Student: What is the target?

Tutor: A bacterial toxin of the YafQ family, from a type II toxin-antitoxin system. The binder is a nanobody.

Student: Here is the target sequence: MMKIRFKKSFWKYYAKLTSKQRKAVDRAIVIFRKDPFSPKLRNHSLRGKLSDERSIVAGYDLRIIFREEGGYCLVIMITVGTHDEVYK

And the starting nanobody: QVQLQESGGGLVQPGGSLRLSCAASGSTSLIPKFGWYRQAPGKQREQVATIILYVLATYADSVKGRFTISRDNAKNTVYLQMNSLKPEDTAVYYCNAATYGGGEIEPASWGQGTQVTVSS

The two are predicted to dock like this:
Amino acid sequence: MMKIRFKKSFWKYYAKLTSKQRKAVDRAIVIFRKDPFSPKLRNHSLRGKLSDERSIVAGYDLRIIFREEGGYCLVIMITVGTHDEVYK
Amino acid sequence: QVQLQESGGGLVQPGGSLRLSCAASGSTSLIPKFGWYRQAPGKQREQVATIILYVLATYADSVKGRFTISRDNAKNTVYLQMNSLKPEDTAVYYCNAATYGGGEIEPASWGQGTQVTVSS
């Protein structure tokens, strides 16, 4: 079973989301736990700034940044925000 | 500070079911985590179930397959569905909540508890 942990930075930005945005993020995490490579999530690696970070879609213009270890045995949710916020 | 109110306890026969509720009020802070704990007379308080967001649930081994934790999307309310109850489940059941505010996860707030008695 995949273990999911959350950094303080995730909660910082999650708390700033609207109720609708939080529901979309929560739904994305449900999908992710069942299948992290679901086409709906568009899971892909990030390049440039941080070598081990990955991104999934979490609603309109929302992204979750995470990293994984051991083939998704452990997932650390790092932050969440709009496309512009997370790719700065 | 969040305020927690448990309800749904009572007396039930072995094999019966109860549904506990815990309503959170008094804060606009995010509530990332709820938990259910229990304390039988003369014993230490033990974790029964926890839920992060509304999808990441964990359970004590003694209740797996019998108890289900859930929370309401629109309400700051957590539930514990207790099936196939045993005399060993007799305890005061407490909920707690961890809130996020001011850049930190706050220390857990606790409810006052609700008695569950499973009597043969």
């Amino acid at each position: 079973m995949m273990k999911i942990r959350f950094k303080k930075s995730f909660w910082k930005y999650y708390a700033k989301l609207t109720s609708k945005q939080r529901k979309a993020v929560d739904r994305a995490i449900v999908i992710f736990r069942k299948d992290p490579f679901s086409p709906k999530l568009r899971n892909h690696s990030l390049r440039g700034k941080l070598s081990d970070e990955r991104s999934i879609v979490a609603g309109y213009d929302l992204r979750i940044i995470f990293r994984e270890e051991g083939g998704y045995c452990l997932v650390i949710m790092i932050t969440v925000g709009t496309h512009d916020e997370v790719y700065k | 500070q969040v305020q927690l109110q448990e309800s749904g306890g009572g007396l039930v026969q072995p094999g019966g079911s109860l549904r506990l509720s815990c309503a959170a009020s008094g804060s606009t802070s995010l509530i990332p985590k709820f938990g259910w704990y229990r304390q039988a007379p003369g014993k230490q308080r033990e974790q029964v179930a926890t839920i992060i967001l509304y999808v990441l649930a964990t359970y004590a081994d003694s209740v797996k397959g019998r108890f289900t934790i859930s929370r309401d999307n629109a309400k700051n309310t957590v539930y514990l569905q207790m099936n196939s109850l045993k005399p060993e489940d007799t305890a005061v059941y407490y909920c707690n909540a961890a809130t996020y505010g001011g850049g930190e996860i706050e220390p857990a707030s606790w409810g006052q508890g609700t008695q569950v008695t499973v009597s043969s």

Where is the site?

Tutor: The structures and outcomes here all come from computation, not from experiment. Numbering runs sequentially along each chain, without an antibody scheme. The site combines the target's strand residues Ile4 and Phe6 with its helical residues Trp11, Lys12, Tyr14, Ala15 and Val30. The binder meets them with Leu30 and Pro32 in CDR1, Ile52, Leu53, Val55 and Leu56 in CDR2, and Tyr100 and Ile105 in CDR3. Every mutation is in the binder, and each trial is compared with the running best.

Student: What is the expected effect of L30S on binding?

Tutor: It is expected to diminish binding. Leu30 rests against the target's Tyr14 and Ala15, and with serine the binder has no reliable placement. A small polar side chain probably cannot cover that nonpolar patch.

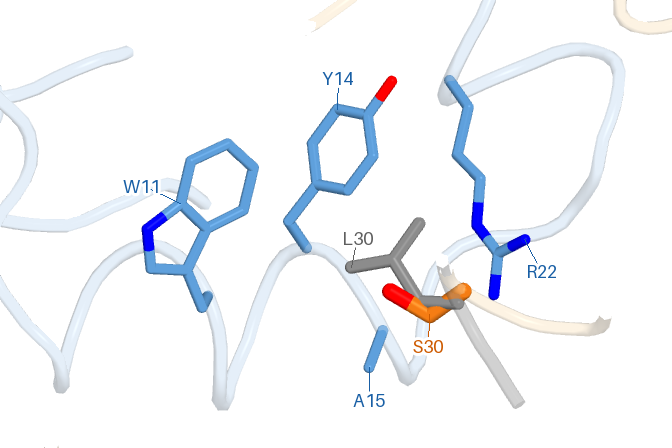
L30S overlaid on the earlier pose near target Trp11, Tyr14 and Ala15, with the old side chain gray, the new one orange and target residues blue. The close-ups each come from a single predicted structure, whose polar contacts are dashed; the discussion ignores those that don't recur across predictions.

Student: How does predicted affinity change with L30E/L56V?

Tutor: Predicted affinity falls, and the pose becomes uncertain. Glutamate brings a charge to the same patch, while valine shortens the side chain that lay against the target's Ile4 and Phe6. Either could be responsible.

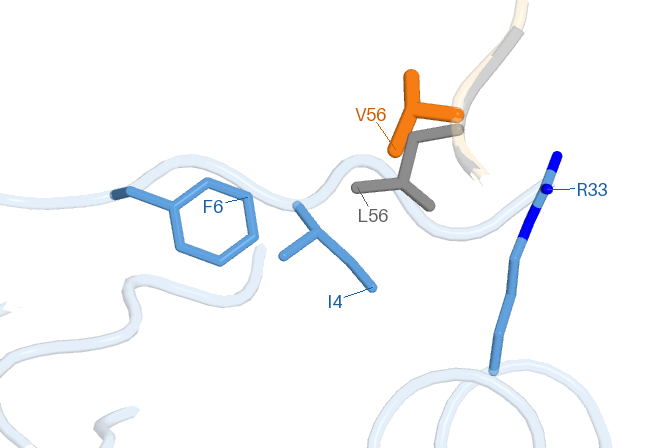
L56V overlaid on the earlier pose, with target Ile4, Phe6 and Arg33.

Student: Tell me if L30F compromises binding.

Tutor: No, predicted binding is about the same. Phenylalanine keeps leucine's contacts with the target's Tyr14 and Ala15 and also reaches Trp11. A nonpolar ring seems acceptable here, but brings no advantage, so Leu30 stays.

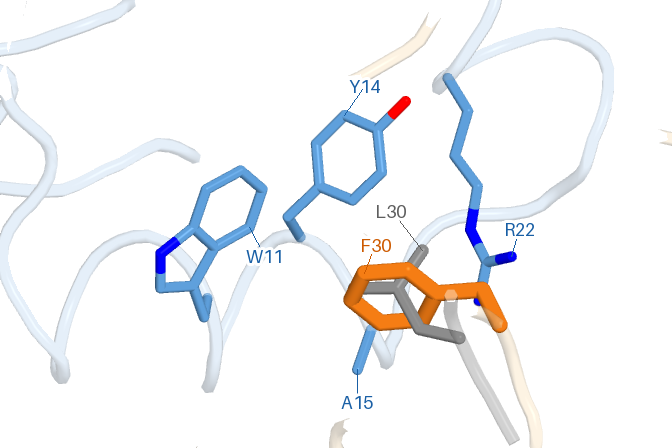
L30F beside target Trp11, Tyr14 and Ala15.

Student: What should I expect from T58D/E106L?

Tutor: The pair is expected to enhance binding, and becomes the running best. Thr58 in CDR2 had no consistent contact, whereas Asp58 grazes the target's Arg33. Position 106 in CDR3 makes no lasting contact as either residue. Attraction between aspartate and arginine is a plausible cause, but the trial does not separate the mutations.

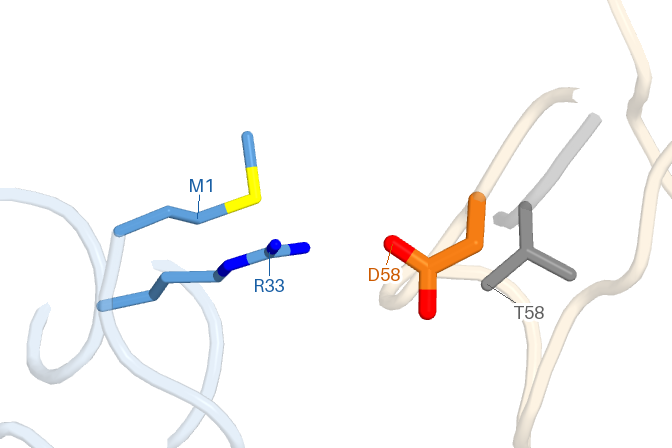
T58D near target Met1 and Arg33.

Student: Describe the change in predicted affinity with Y100A/I105P.

Tutor: It falls. Tyr100 lay across the target's Trp11, Lys12 and Ala15, but alanine only brushes Trp11, and proline gives up Ile105's contact with that ring. The running best also has a salt bridge from binder Glu104 to target Lys8, and contacts from binder Leu56 to target Ile4 and Arg33; these disappear too. Lost nonpolar surface or a reshaped CDR3 could explain the decline.

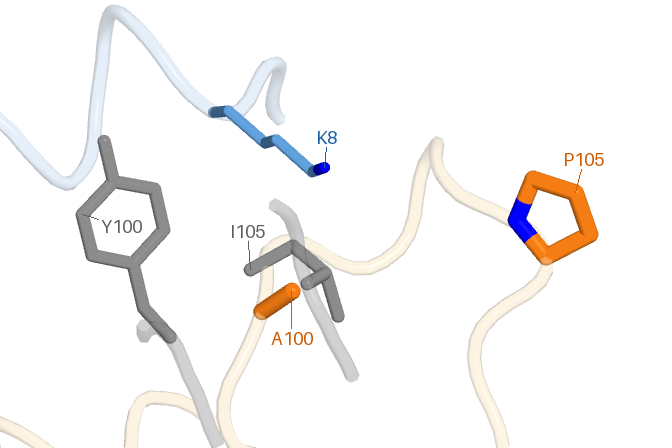
Y100A/I105P with target Lys8, the old binder overlaid on the new pose.

Student: Does I52M/L53M compromise binding?

Tutor: Yes, in the prediction it does, and the pose is unreliable. Both original residues touch the target's Phe6 and Trp11, and Leu53 also meets Tyr14 and Asp26. Methionine is nonpolar but unbranched and flexible, so shape may matter at one or both positions.

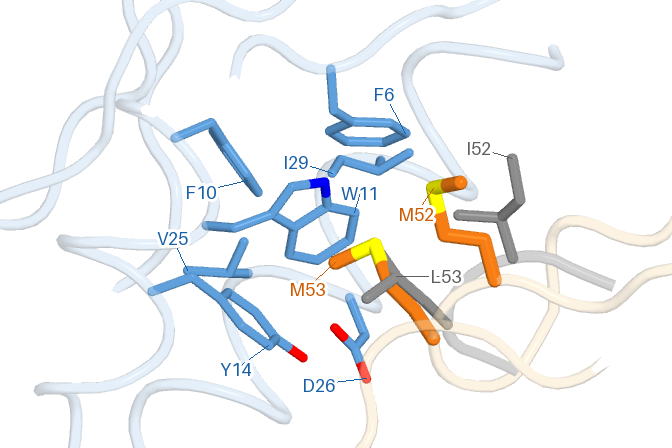
I52M/L53M among target Phe6, Trp11, Tyr14 and Asp26.

Student: What is the expected effect of L53A/V55A?

Tutor: It is expected to weaken binding, with no dependable placement. Alanines remove most of the side chain with which Leu53 meets the target's aromatic rings, and trim Val55 where it touches target Val30. This trial cannot divide the cost between them.

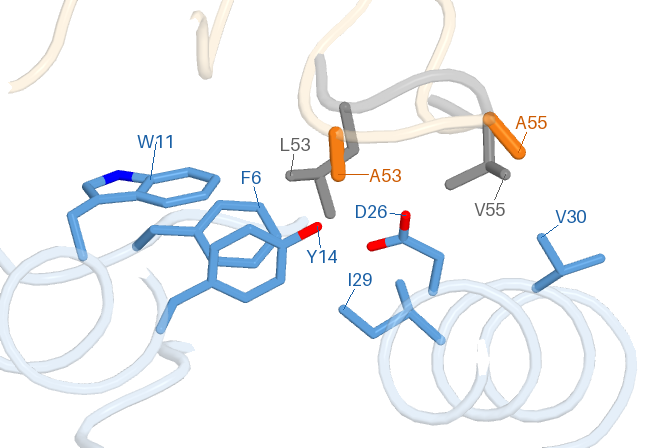
L53A/V55A with target Phe6, Trp11, Tyr14 and Val30.

Student: What happens to predicted affinity with P32D?

Tutor: It falls sharply, and the pose is in doubt. Pro32 sits against the target's Trp11. Aspartate probably suits that aromatic surface poorly, and losing proline's rigidity may also loosen CDR1.

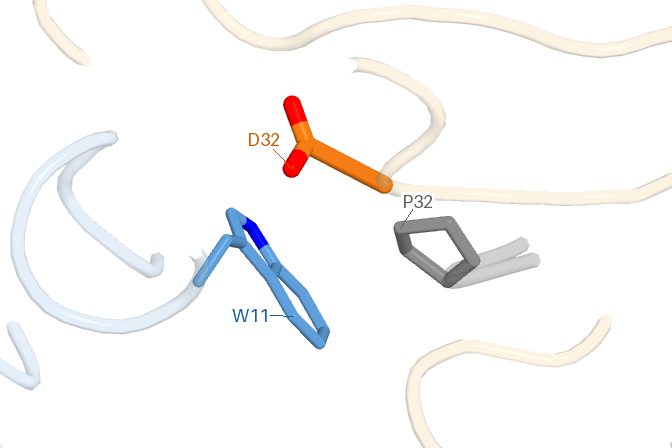
P32D beside target Trp11.

Student: Tell me whether I105Y compromises binding.

Tutor: Yes, predicted binding is severely compromised. Ile105 also leans on the target's Trp11, and with tyrosine no trustworthy pose emerges. The larger ring may not fit where a compact branched side chain did.

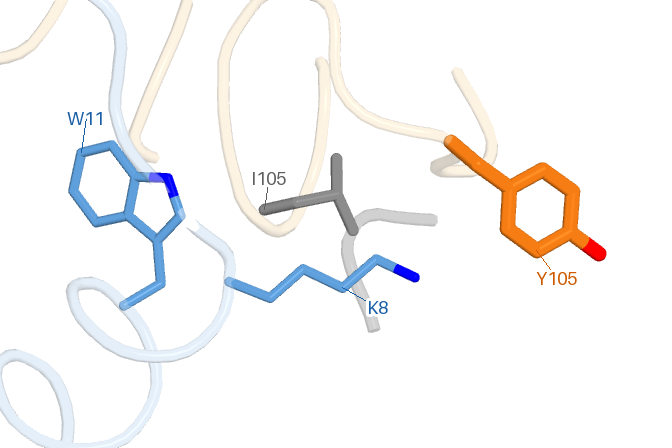
I105Y overlaid on the earlier pose, with target Lys8 and Trp11.

Student: What is L53K expected to do?

Tutor: Diminish binding greatly, leaving the placement unresolved. Leu53's neighbour on the target, Asp26, might seem to invite a lysine, but the others are Phe6, Trp11 and Tyr14. Burying a charge among those rings probably costs more than a salt bridge could repay.

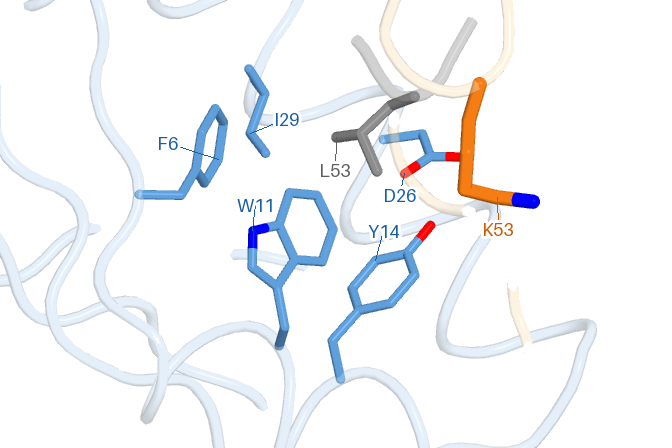
L53K among target Phe6, Trp11, Tyr14 and Asp26.

Student: How does predicted affinity respond to D58F?

Tutor: It falls. Phenylalanine lies against the target's Arg33 more fully than aspartate did, and binder Val55 gains contact with target Asp26. However, binder Leu56 loses Arg33, and binder Glu104 loses its salt bridge to target Lys8. The ring may shift the binder, and it removes a complementary charge. Asp58 stays.

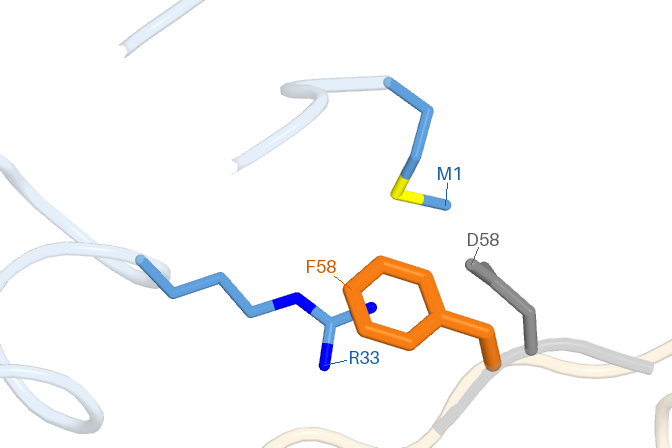
D58F near target Met1 and Arg33.

Student: Does Y54Q compromise binding?

Tutor: It doesn't; it is predicted to strengthen it, and Gln54 joins the running best. Tyr54 in CDR2 rested on the target's Asp26, while glutamine has no persistent contact, so the contacts do not explain the gain. Perhaps a smaller polar residue is easier to accommodate beside that charged surface.

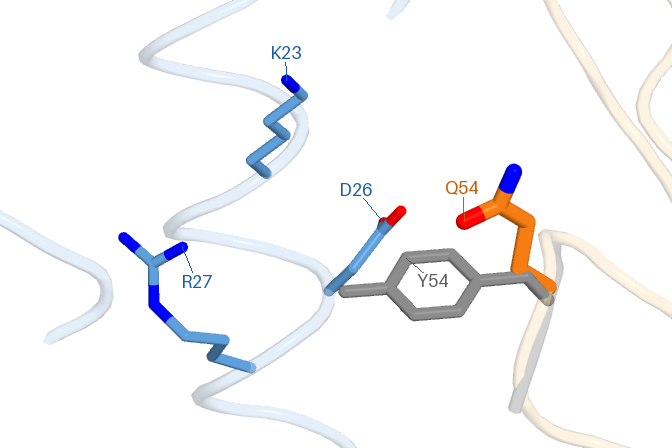
Y54Q near target Lys23, Asp26 and Arg27.

Student: What is the expected effect of I52D?

Tutor: Much weaker binding is expected, with no reliable pose. Ile52 lies against the target's Phe6 and Trp11, where a carboxylate would probably lose its surrounding water without finding a compensating partner.

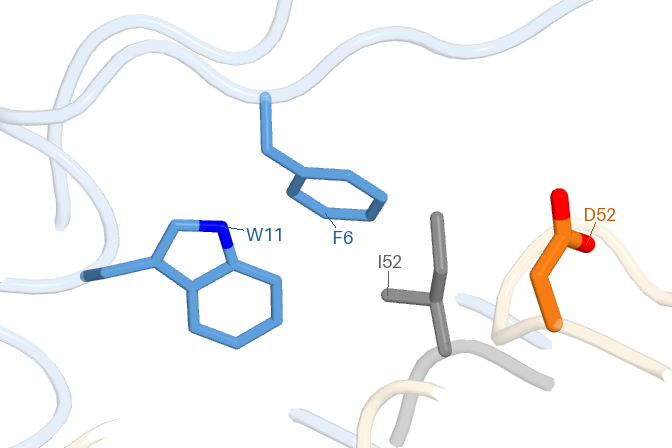
I52D beside target Phe6 and Trp11.

Student: Describe how L30I/L53F changes predicted affinity.

Tutor: It drops steeply, and the placement is uncertain. In the running best, both leucines touch the target's Trp11 and Tyr14. Isoleucine branches closer to the backbone and phenylalanine is bulkier. Either may fit badly, which suggests that being nonpolar is not enough.

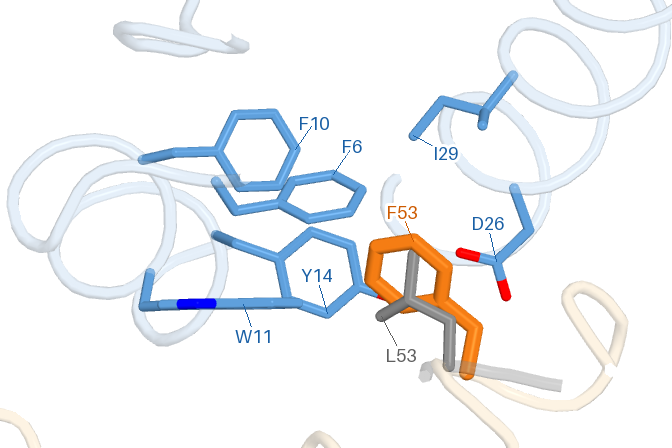
L53F among target Phe6, Trp11, Tyr14 and Asp26.

Student: Tell me if I52N compromises binding.

Tutor: Yes, severely in the prediction, and again the pose is unsettled. Asparagine resembles aspartate without the charge, so charge alone cannot explain the earlier result. The target's Phe6 and Trp11 seem to need a nonpolar partner here.

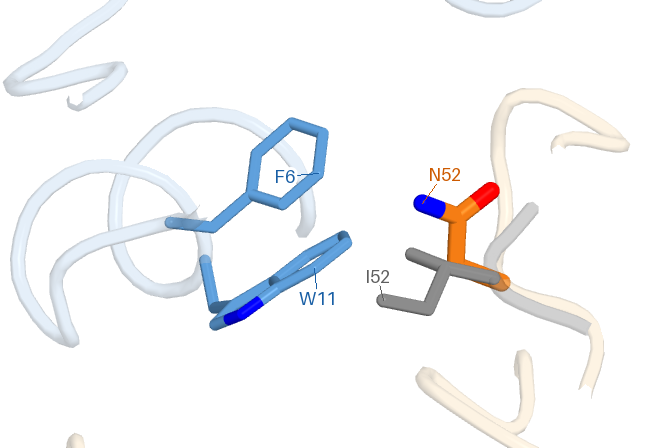
I52N overlaid on the earlier pose, with target Phe6 and Trp11.

Student: What effect on binding should I expect from L30Y?

Tutor: It is expected to diminish binding greatly. Tyrosine keeps the target's Tyr14 and reaches Arg22, but gives up Trp11 and Ala15. Binder Tyr100 also loses Ala15, and the bridge from binder Glu104 to target Lys8 breaks. Phenylalanine was tolerated, albeit in the starting design, so the added hydroxyl may be what displaces the ring.

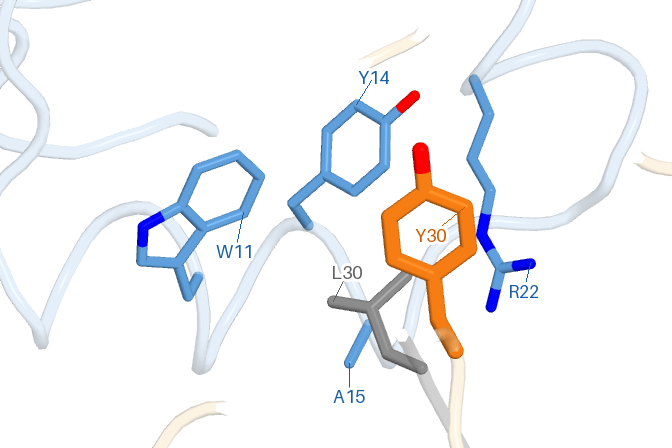
L30Y with target Trp11, Tyr14, Ala15 and Arg22.

Student: Where does predicted affinity go with L30K?

Tutor: Far down, with no credible pose. Lysine puts a charge where leucine covered the target's Trp11, Tyr14 and Ala15, and target Arg22 nearby might repel it. This fits a general preference for nonpolar side chains at this position.

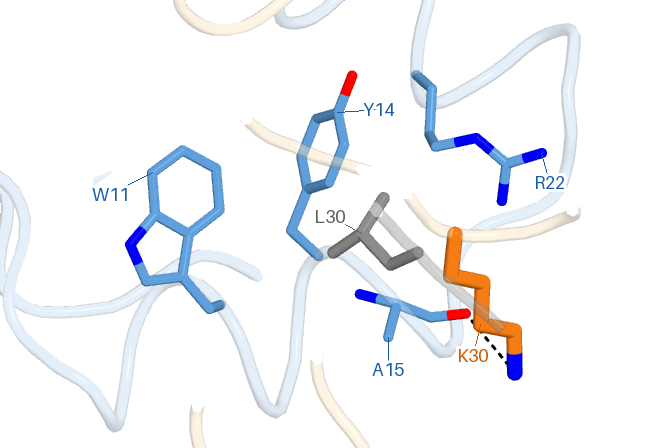
L30K with target Trp11, Tyr14, Ala15 and Arg22.

Student: Does V55A compromise binding?

Tutor: It doesn't; predicted binding is much stronger, and the mutation is kept. Valine touched the target's Val30, whereas alanine settles against Asp26 and Ile29. Binder Gln54 now contacts target Asp26 and forms a backbone hydrogen bond to it, and binder Asp58 makes a salt bridge with target Arg33, although binder Leu53 loses target Phe6. The smaller side chain probably lets CDR2 sit closer to the helix. In hindsight, L53A looks the likelier cause of the loss with L53A/V55A, though that design still had Tyr54.

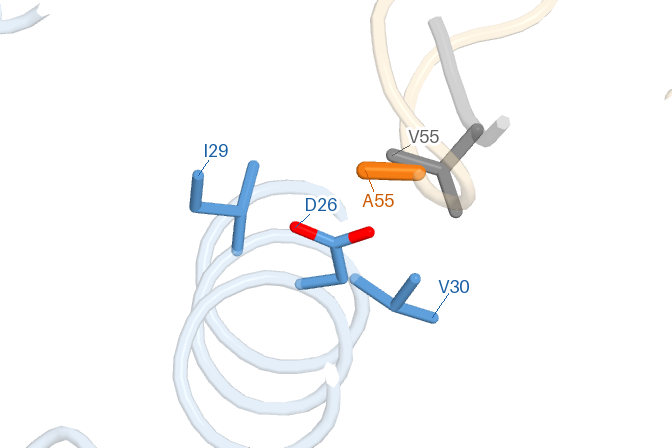
V55A beside target Asp26, Ile29 and Val30.

Student: Which design is best overall?

Tutor: The one carrying Y54Q/V55A/T58D/E106L. Its predicted binding is far better than the starting design's, and its interface is modelled with confidence.

Its sequence is: QVQLQESGGGLVQPGGSLRLSCAASGSTSLIPKFGWYRQAPGKQREQVATIILQALADYADSVKGRFTISRDNAKNTVYLQMNSLKPEDTAVYYCNAATYGGGEILPASWGQGTQVTVSS

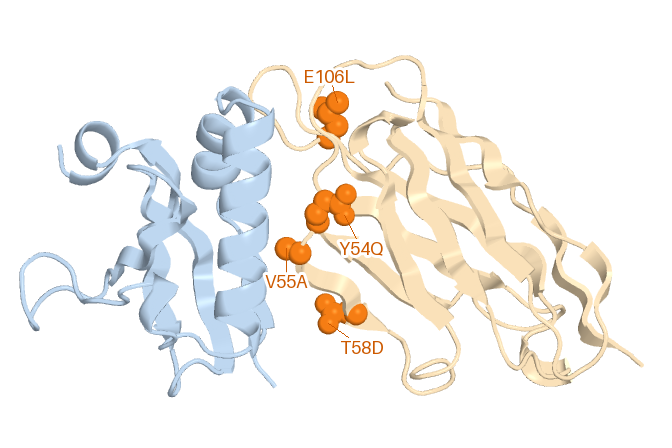
The whole final complex, with the target pale blue, the binder pale orange and side chains that differ from the start as orange spheres.

Student: So what does this target want from a binder?

Tutor: The predictions favor well-fitted nonpolar side chains over the target's Phe6, Trp11, Tyr14 and Ala15. On the binder, that means leucine or perhaps phenylalanine at 30, with Pro32, Ile52, Leu53 and Ile105. Tyr100 and Leu56 extend the coverage, though neither was changed alone.

Along the target helix bearing Asp26 and Ile29, they favor less bulk: glutamine over tyrosine at binder position 54, and alanine over valine at 55. At the edges, the best model pairs opposite charges, binder Asp58 with target Arg33 and binder Glu104 with target Lys8. Leu106 has no demonstrated role.

The predictions argue against polar or charged residues at binder positions 30 and 52, aspartate at 32, lysine at 53, tyrosine at 30 or 105, and phenylalanine at 58. Even nonpolar swaps around the target's aromatic cluster call for caution, because shape appears to matter alongside chemistry.